# Mutations in a minibinder for ribosomal RNA large subunit methyltransferase H

The target is ribosomal RNA large subunit methyltransferase H from Cyanobacteriota.

Target sequence: MQGVKARIIAVGKIKKKWIAAGVNEYLKRLPRMEIQEIKDTGKEKEAEKILAMLKQYDNLIVLSEDGEMFDSIELSQLLNQEMAQDVVFAIGGQDGVSETLKQSARRVLSLSRLTFPHELARLILVEQIYRAQTIINHQSYHR

Starting binder: QEDDERLKRYQALVAVFRRFREADSRTDDVEELRELLREVWPELAERYGLTDENAEEFFAMLEEAIEKLAAAQ

The predicted pose of the binder on its target:
């Protein structure tokens, strides 16, 4: 009934305005989501920062090209855990994520084996989370 | 309605991405990915009005990703 609750911690700024606009458009429909940007300081310092931003019971999910691929049903099941546990997605910068961060994650997932710019990955993730919300709520998303 | 139309454009872009993700999981043949892009993009671009500079930029990102995969092989 209520929307999906999760956080995205993402490295770097979105430079392309149309990507930022797309992310914001989906966020309007995800009232319980938030995105936190951190500076691009290299993957080891980024990992330290991300881990310091986690709360005790946060479930860290790291996005990396070498992670497990997933479909929309799997993502909806992950997010539909009664909203009792906070999910935190981490998206690295141009250099990806460190092994330390991946080893700390509950899950390491992949959006694609193709290498995409990190700002496009952010748009895709937000769309996938929105799609998962529509699946959980049995709502139509396309016409 | 303006809200639905804005989402339709982004939904179309992500739909192209999802088709490539599925194809990439089934083949290591880069030429198949190139052919898919050439076949799918014109149809979706016309159907959803993806003819602006932003849509072309997205197409270029997909094209570059495929070429990076080719270079890594």
């Amino acid at each position: 009934m209520q929307g999906v609750k999760a956080r995205i911690i993402a490295v770097g700024k979105i430079k392309k305005k149309w990507i930022a606009a797309g992310v914001n458009e989906y966020l309007k429909r995800l009232p319980r989501m938030e995105i936190q940007e951190i500076k691009d300081t290299g993957k080891e310092k980024e990992a330290e920062k991300i881990l310091a931003m986690l709360k005790q019971y946060d479930n860290l999910i790291v996005l990396s090209e070498d992670g497990e691929m997933f479909d929309s049903i799997e993502l909806s099941q992950l997010l539909n855990q009664e909203m009792a546990q906070d999910v935190v997605f981490a998206i690295g910068g141009q250099d990806g994520v460190s092994e330390t961060l991946k080893q700390s994650a509950r899950r390491v997932l992949s959006l694609s084996r193709l290498t995409f710019p990190h700002e496009l990955a952010r748009l895709i993730l937000v769309e996938q989370i929105y799609r998962a919300q529509t699946i959980i709520n049995h709502q139509s998303y396309h016409r | 309605q303006e809200d639905d139309e804005r989402l339709k454009r982004y939904q179309a872009l992500v739909a192209v991405f999802r088709r490539f993700r599925e194809a990439d999981s089934r083949t290591d043949d880069v030429e198949e990915l190139r052919e898919l892009l050439r076949e799918v993009w014109p149809e979706l671009a016309e159907r959803y009005g993806l003819t602006d500079e932003n849509a072309e930029e997205f197409f270029a990102m997909l094209e570059e990703a495929i070429e990076k995969l080719a270079a890594a092989q």

All structures and binding outcomes here are computed predictions, with no affinity measurements behind them.

## The hydrophobic patch and the interface rim

Round 1 tests p.Phe17Leu/p.Leu69Ile in the starting binder, the current lead. Phe17, in helix 1, rests against target Leu111, Ser112, Phe116 and Ile124, while Leu69, in helix 3, meets target Leu114. Predicted affinity is about the same, and the lead stays. The pose shifts: Leu17 keeps only Ile124, but Ile69 adds Phe116 and Leu120, so loss and gain may offset each other.

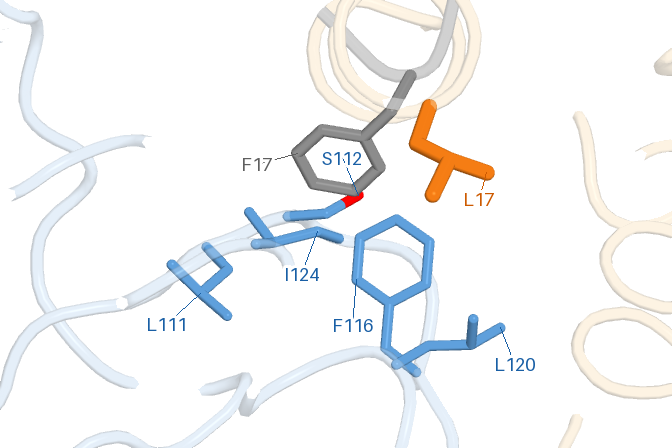
p.Phe17Leu near target Leu111, Phe116 and Ile124, with the old side chain gray, the new one orange and target residues blue. Each close-up shows one of several predicted models, with close polar atoms joined by dashes; the discussion ignores those that don't recur across predictions.

Round 2 introduces p.Asp3Gln/p.Glu57Gly. Asp3, in helix 1, lies near the like-charged target Glu25 and has a backbone hydrogen bond with target Arg29. Glu57, in helix 3, forms a salt bridge with target Lys16 and a hydrogen bond with target Trp18. The variant is predicted to bind far worse and is dropped. No reliable pose emerges. Glycine removes the carboxylate and may loosen the helix, but the mutations cannot be judged separately.

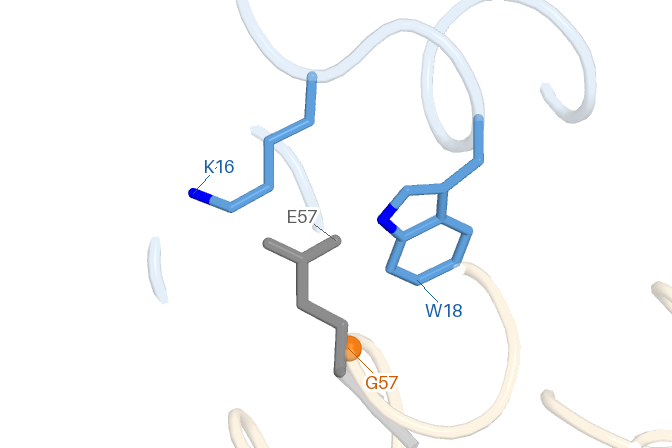
p.Glu57Gly with target Lys16 and Trp18.

In round 3, p.Glu57Ala alone changes this partner of target Lys16 and Trp18. Predicted affinity is lower, so Glu57 remains. Alanine only grazes Trp18. Because alanine suits helices, the lost polar interactions are the likely cause.

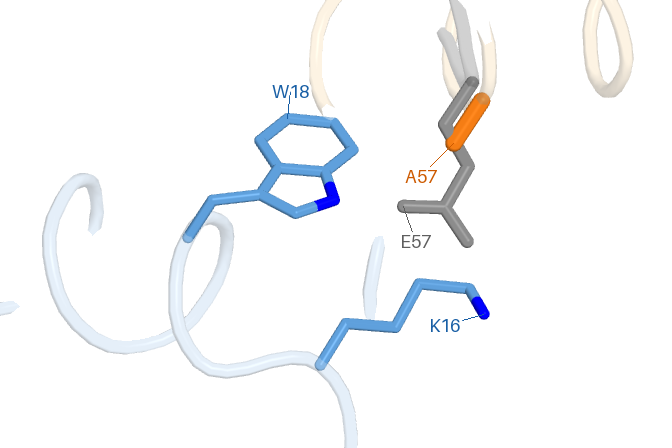
p.Glu57Ala beside target Lys16 and Trp18.

Round 4 combines p.Lys8Arg/p.Glu57Asp. Lys8, in helix 1, has no lasting target contact, whereas Glu57 engages target Lys16 and Trp18. The pair is predicted to be harmless but brings no gain and is not kept. Arg8 brushes target Arg143. Asp57 preserves both the salt bridge and the hydrogen bond, suggesting that a shorter acid suffices.

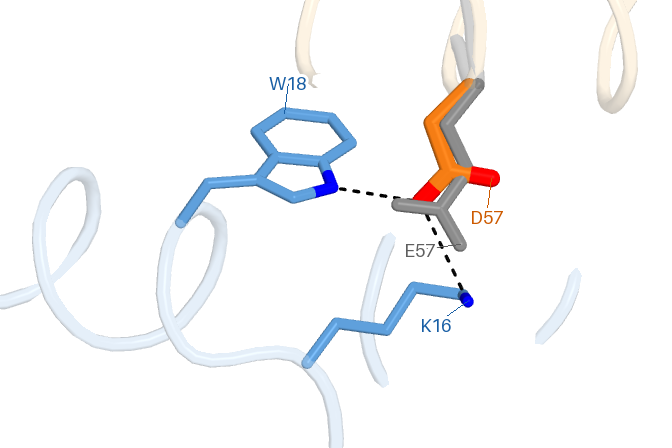
p.Glu57Asp with target Lys16 and Trp18.

Round 5 applies p.Asp3Ser/p.Arg21Gln. Asp3 sits by target Glu25 and Arg29. Arg21, in helix 1, touches target Met69 and hydrogen-bonds to the backbone of target Phe70 and Leu111. Predicted binding hardly moves, leaving the lead unchanged. Ser3 hydrogen-bonds to Glu25 and Arg29, while Gln21 retains only Met69. Either the backbone bonds matter little or relief of the repulsion at position 3 compensates.

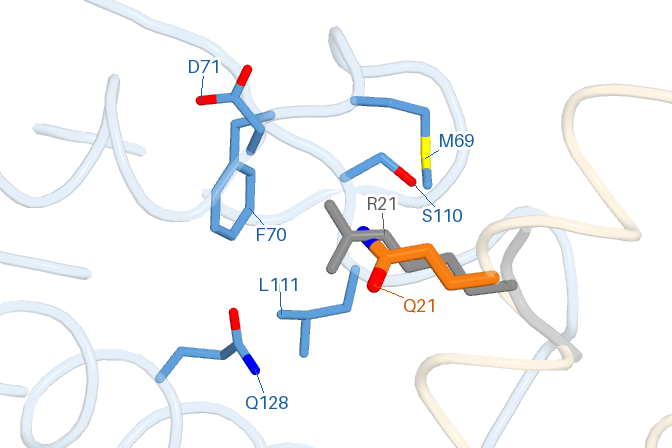
p.Arg21Gln near target Met69, Phe70 and Leu111.

In round 6, p.Glu57Leu puts a hydrophobic side chain in place of the acid facing target Lys16 and Trp18. It is predicted to weaken binding and is discarded. Leucine lies against Trp18 but makes neither polar interaction. Together with the alanine and aspartate variants, this suggests that the site needs a carboxylate more than bulk.

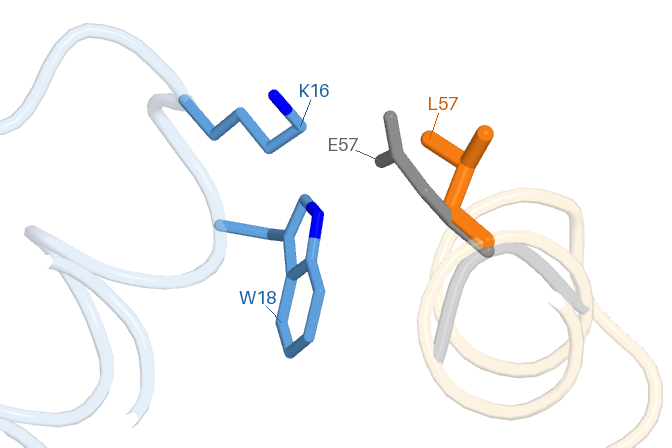
p.Glu57Leu beside target Lys16 and Trp18.

Round 7 tests p.Arg21Leu/p.Asn54Val. Arg21 contacts target Met69, Phe70 and Leu111, and Asn54, in helix 3, leans on target Trp18. The pair is predicted to impair binding and is set aside. Val54 still meets Trp18. Leu21 touches target Ser112 instead of arginine's partners, and binder Phe17 loses Leu111 and Ser112. That disturbance may contribute, since Gln21 gave up the same hydrogen bonds without a net predicted cost.

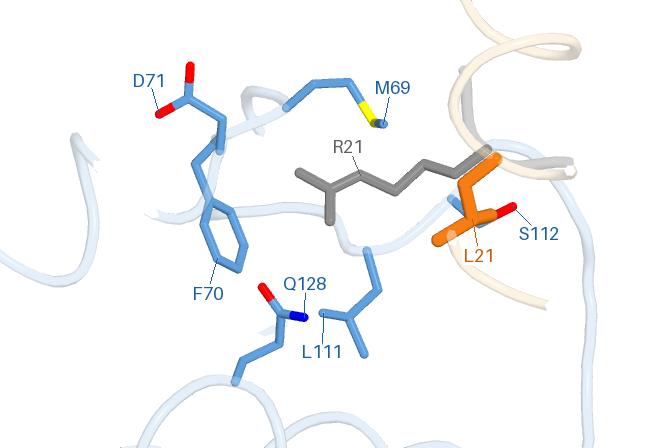
p.Arg21Leu among target Met69, Phe70, Leu111 and Ser112.

## Helix 1 along target Tyr26, Glu127 and Tyr141

Round 8 makes p.Gln11Tyr. Gln11 has a backbone hydrogen bond with target Tyr26, bonds to the backbone of target Tyr141, and lies against Tyr141 and target His142. Predicted affinity is far lower, and Gln11 stays. Tyrosine retains only the His142 contact, perhaps because its rigid ring cannot fit where the slender amide does.

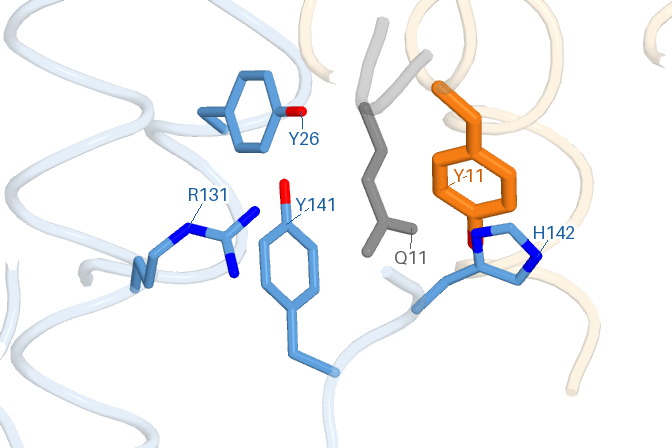
p.Gln11Tyr near target Tyr26, Tyr141 and His142.

In round 9, p.Val14Leu enlarges a binder residue that touches target Glu127. The mutation is predicted to be helpful, and this design becomes the current lead. Leu14 keeps Glu127 and also reaches target Tyr26. It probably fills the space more fully, and leucine also favors helices more than valine does.

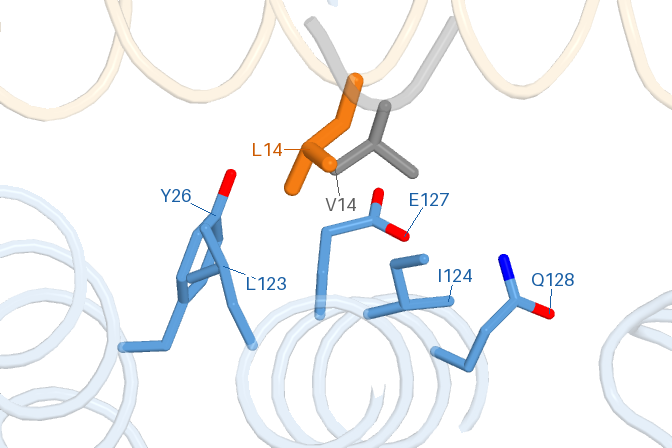
p.Val14Leu with target Tyr26, Leu123 and Glu127.

Round 10 brings p.Arg18Tyr/p.Asp24Leu/p.Glu57Asp. Arg18 lies against the like-charged target Arg131, Asp24 skims target Ser112, Arg113 and Leu114, and Glu57 pairs with target Lys16 and Trp18. Predicted affinity is higher, and all three are carried forward. Tyr18 hydrogen-bonds to target Glu127 and Gln128. Leu24 meets Leu114 and has a backbone hydrogen bond with Arg113, while Asp57 preserves the acid's interactions. Less repulsion and better nonpolar contact are plausible reasons, though no mutation is isolated.

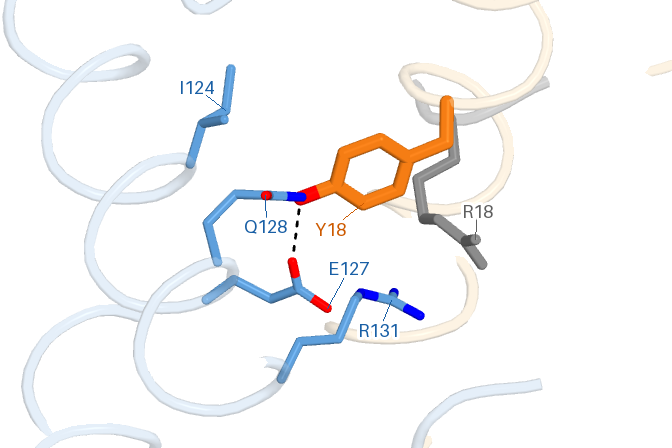
p.Arg18Tyr near target Glu127, Gln128 and Arg131.

Round 11 tries p.Leu14Lys, replacing the leucine that rests on target Glu127. This design is predicted to bind much worse, so leucine is retained. Lys14 touches Glu127 and bonds to the backbone of target Tyr141, but brings its charge close to target Arg131. Binder Asp4 and Arg6 also lose salt bridges to target Arg29 and Glu25. Despite the nearby acid, the site appears to prefer a nonpolar residue.

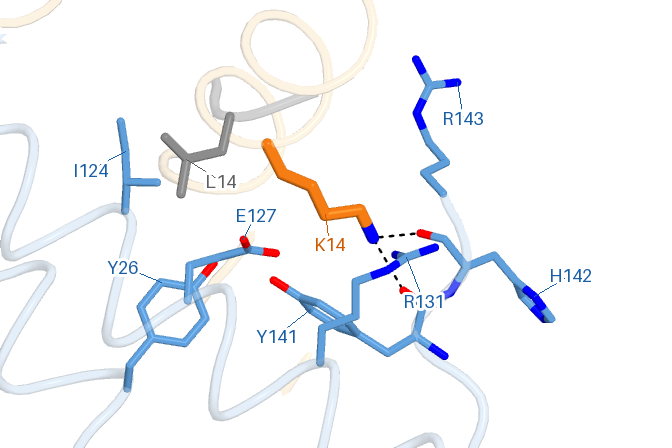
p.Leu14Lys with target Glu127, Arg131 and Tyr141.

## Around target Trp18 and Phe116

Round 12 combines p.Gln11Arg/p.Leu13Val/p.Phe58Trp. Gln11 bonds with target Tyr26 and Tyr141, Leu13 grazes target Trp18, and Phe58, in helix 3, contacts Trp18 and target Leu120. The set is predicted to be harmful and is not adopted. Arg11 keeps Tyr141 but loses Tyr26, and Val13 still only grazes Trp18. Trp58 adds target Phe116, while binder Met61 loses Trp18. The cost cannot be assigned to any one mutation.

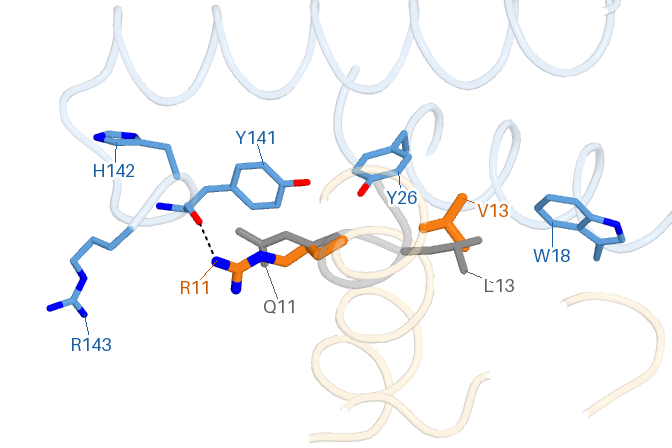
p.Gln11Arg/p.Leu13Val with target Trp18, Tyr26 and Tyr141.

Round 13 introduces p.Asn54Asp/p.Leu62Tyr in helix 3, where Asn54 touches target Trp18 and Leu62 touches target Phe116. The pair is predicted to strengthen binding and gives the new current lead. Asp54 stays against Trp18, and Tyr62 spans Phe116 and target Leu114. Broader coverage of this hydrophobic loop may explain the gain, although Asp54 could also contribute.

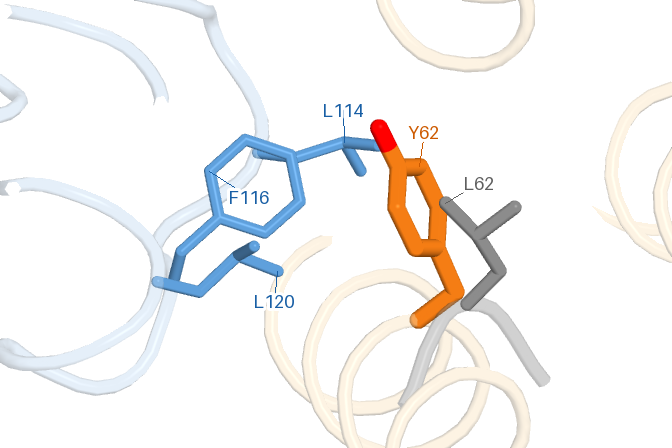
p.Leu62Tyr near target Leu114, Phe116 and Leu120.

## The outer turns of helices 1 and 3

In round 14, p.Gln11Gly removes the side chain at the position engaging target Tyr26 and Tyr141. Predicted affinity is lower, and the mutation is dropped. The backbone bond with Tyr26 survives, but the Tyr141 interactions vanish. Glycine may also destabilize the helix. Of the residues tried here, only glutamine holds both partners, which may explain its advantage.

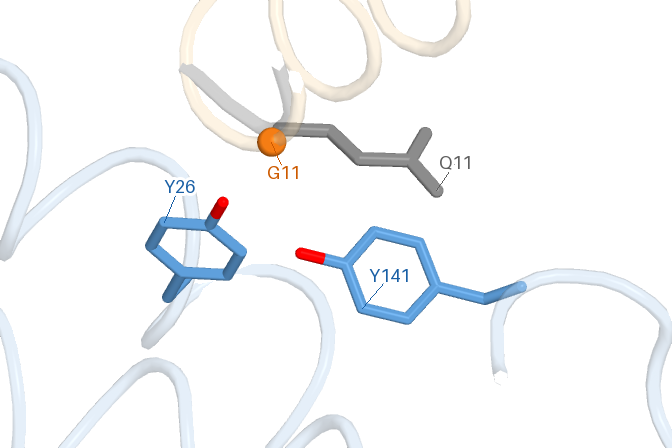
p.Gln11Gly with target Tyr26 and Tyr141.

Round 15 tests p.Leu69Phe, where the binder's leucine meets target Leu114. Predicted binding is essentially unchanged, so the lead stands. Phe69 keeps Leu114 and adds target Arg113, but extra bulk at this edge apparently offers little.

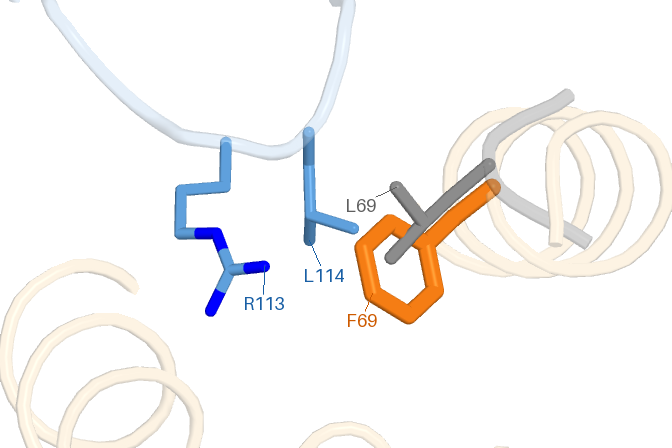
p.Leu69Phe beside target Arg113 and Leu114.

Round 16 applies p.Leu7Arg to a residue nestled against target Tyr26, Arg29 and Tyr130. It is predicted to impair binding and is not kept. Arg7 finds no stable partner, and binder Asp3 and Asp4 lose their links to Arg29. A positive charge near Arg29 probably displaces this end of helix 1.

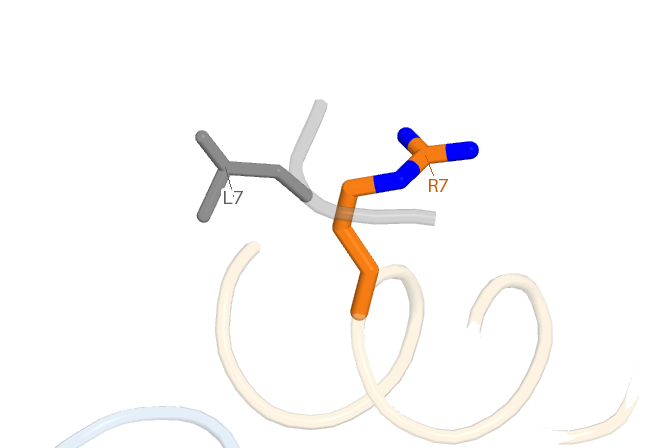
p.Leu7Arg, with the old binder overlaid on the new pose and no target residue near enough to draw.

In round 17, p.Asp4Glu lengthens the binder acid that forms a salt bridge with target Arg29. The mutation is predicted to be harmless, with no gain, and Asp4 stays. Glu4 makes only a glancing contact with Arg29, suggesting that this bridge contributes little.

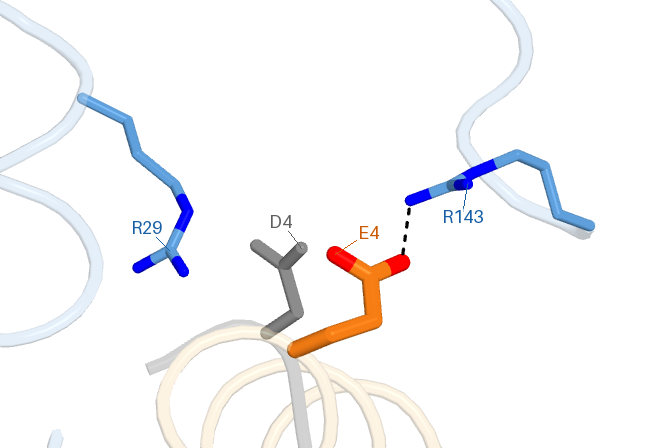
p.Asp4Glu with target Arg29 and Arg143.

## The resulting interface

The best design is the lead from round 13, carrying p.Val14Leu/p.Arg18Tyr/p.Asp24Leu/p.Asn54Asp/p.Glu57Asp/p.Leu62Tyr. It is predicted to bind far better than the starting binder, and its interface is modelled with confidence.

Final binder: QEDDERLKRYQALLAVFYRFREALSRTDDVEELRELLREVWPELAERYGLTDEDAEDFFAMYEEAIEKLAAAQ

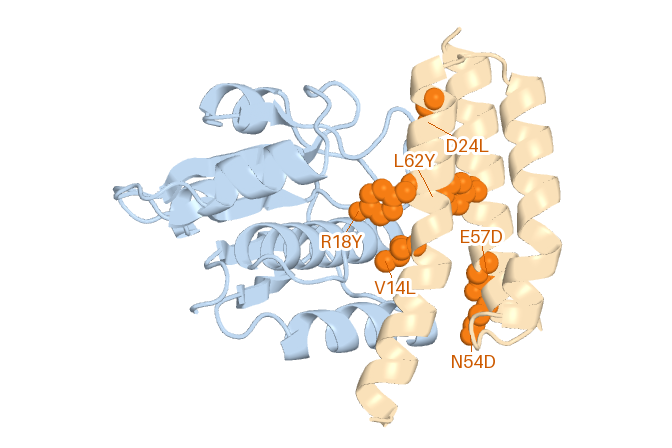
The whole final complex, with the target pale blue, the binder pale orange and side chains that differ from the start as orange spheres.

Along binder helix 1, the predictions favor leucine at position 7 against target Tyr26, Arg29 and Tyr130, glutamine at 11 to engage target Tyr26 and Tyr141, and leucine at 14 against target Tyr26, Leu123 and Glu127. On helix 3, they favor an acid of either length at 57, facing target Lys16.

Binder Tyr18, bonding with target Glu127, Gln128 and Arg131, is also favored, as are binder Leu24 and Tyr62 on the target's hydrophobic Leu114 and Phe116 loop. Their support, like that for Asp54, comes only from combined mutations. Binder Tyr10, Phe17, Phe58 and Met61 supply further nonpolar contact but were never varied alone, while positions 4 and 69 tolerate conservative changes.

The predictions argue against positive charge at binder positions 7 and 14, both near target arginines, against tyrosine or glycine at 11, and against removing the carboxylate at 57.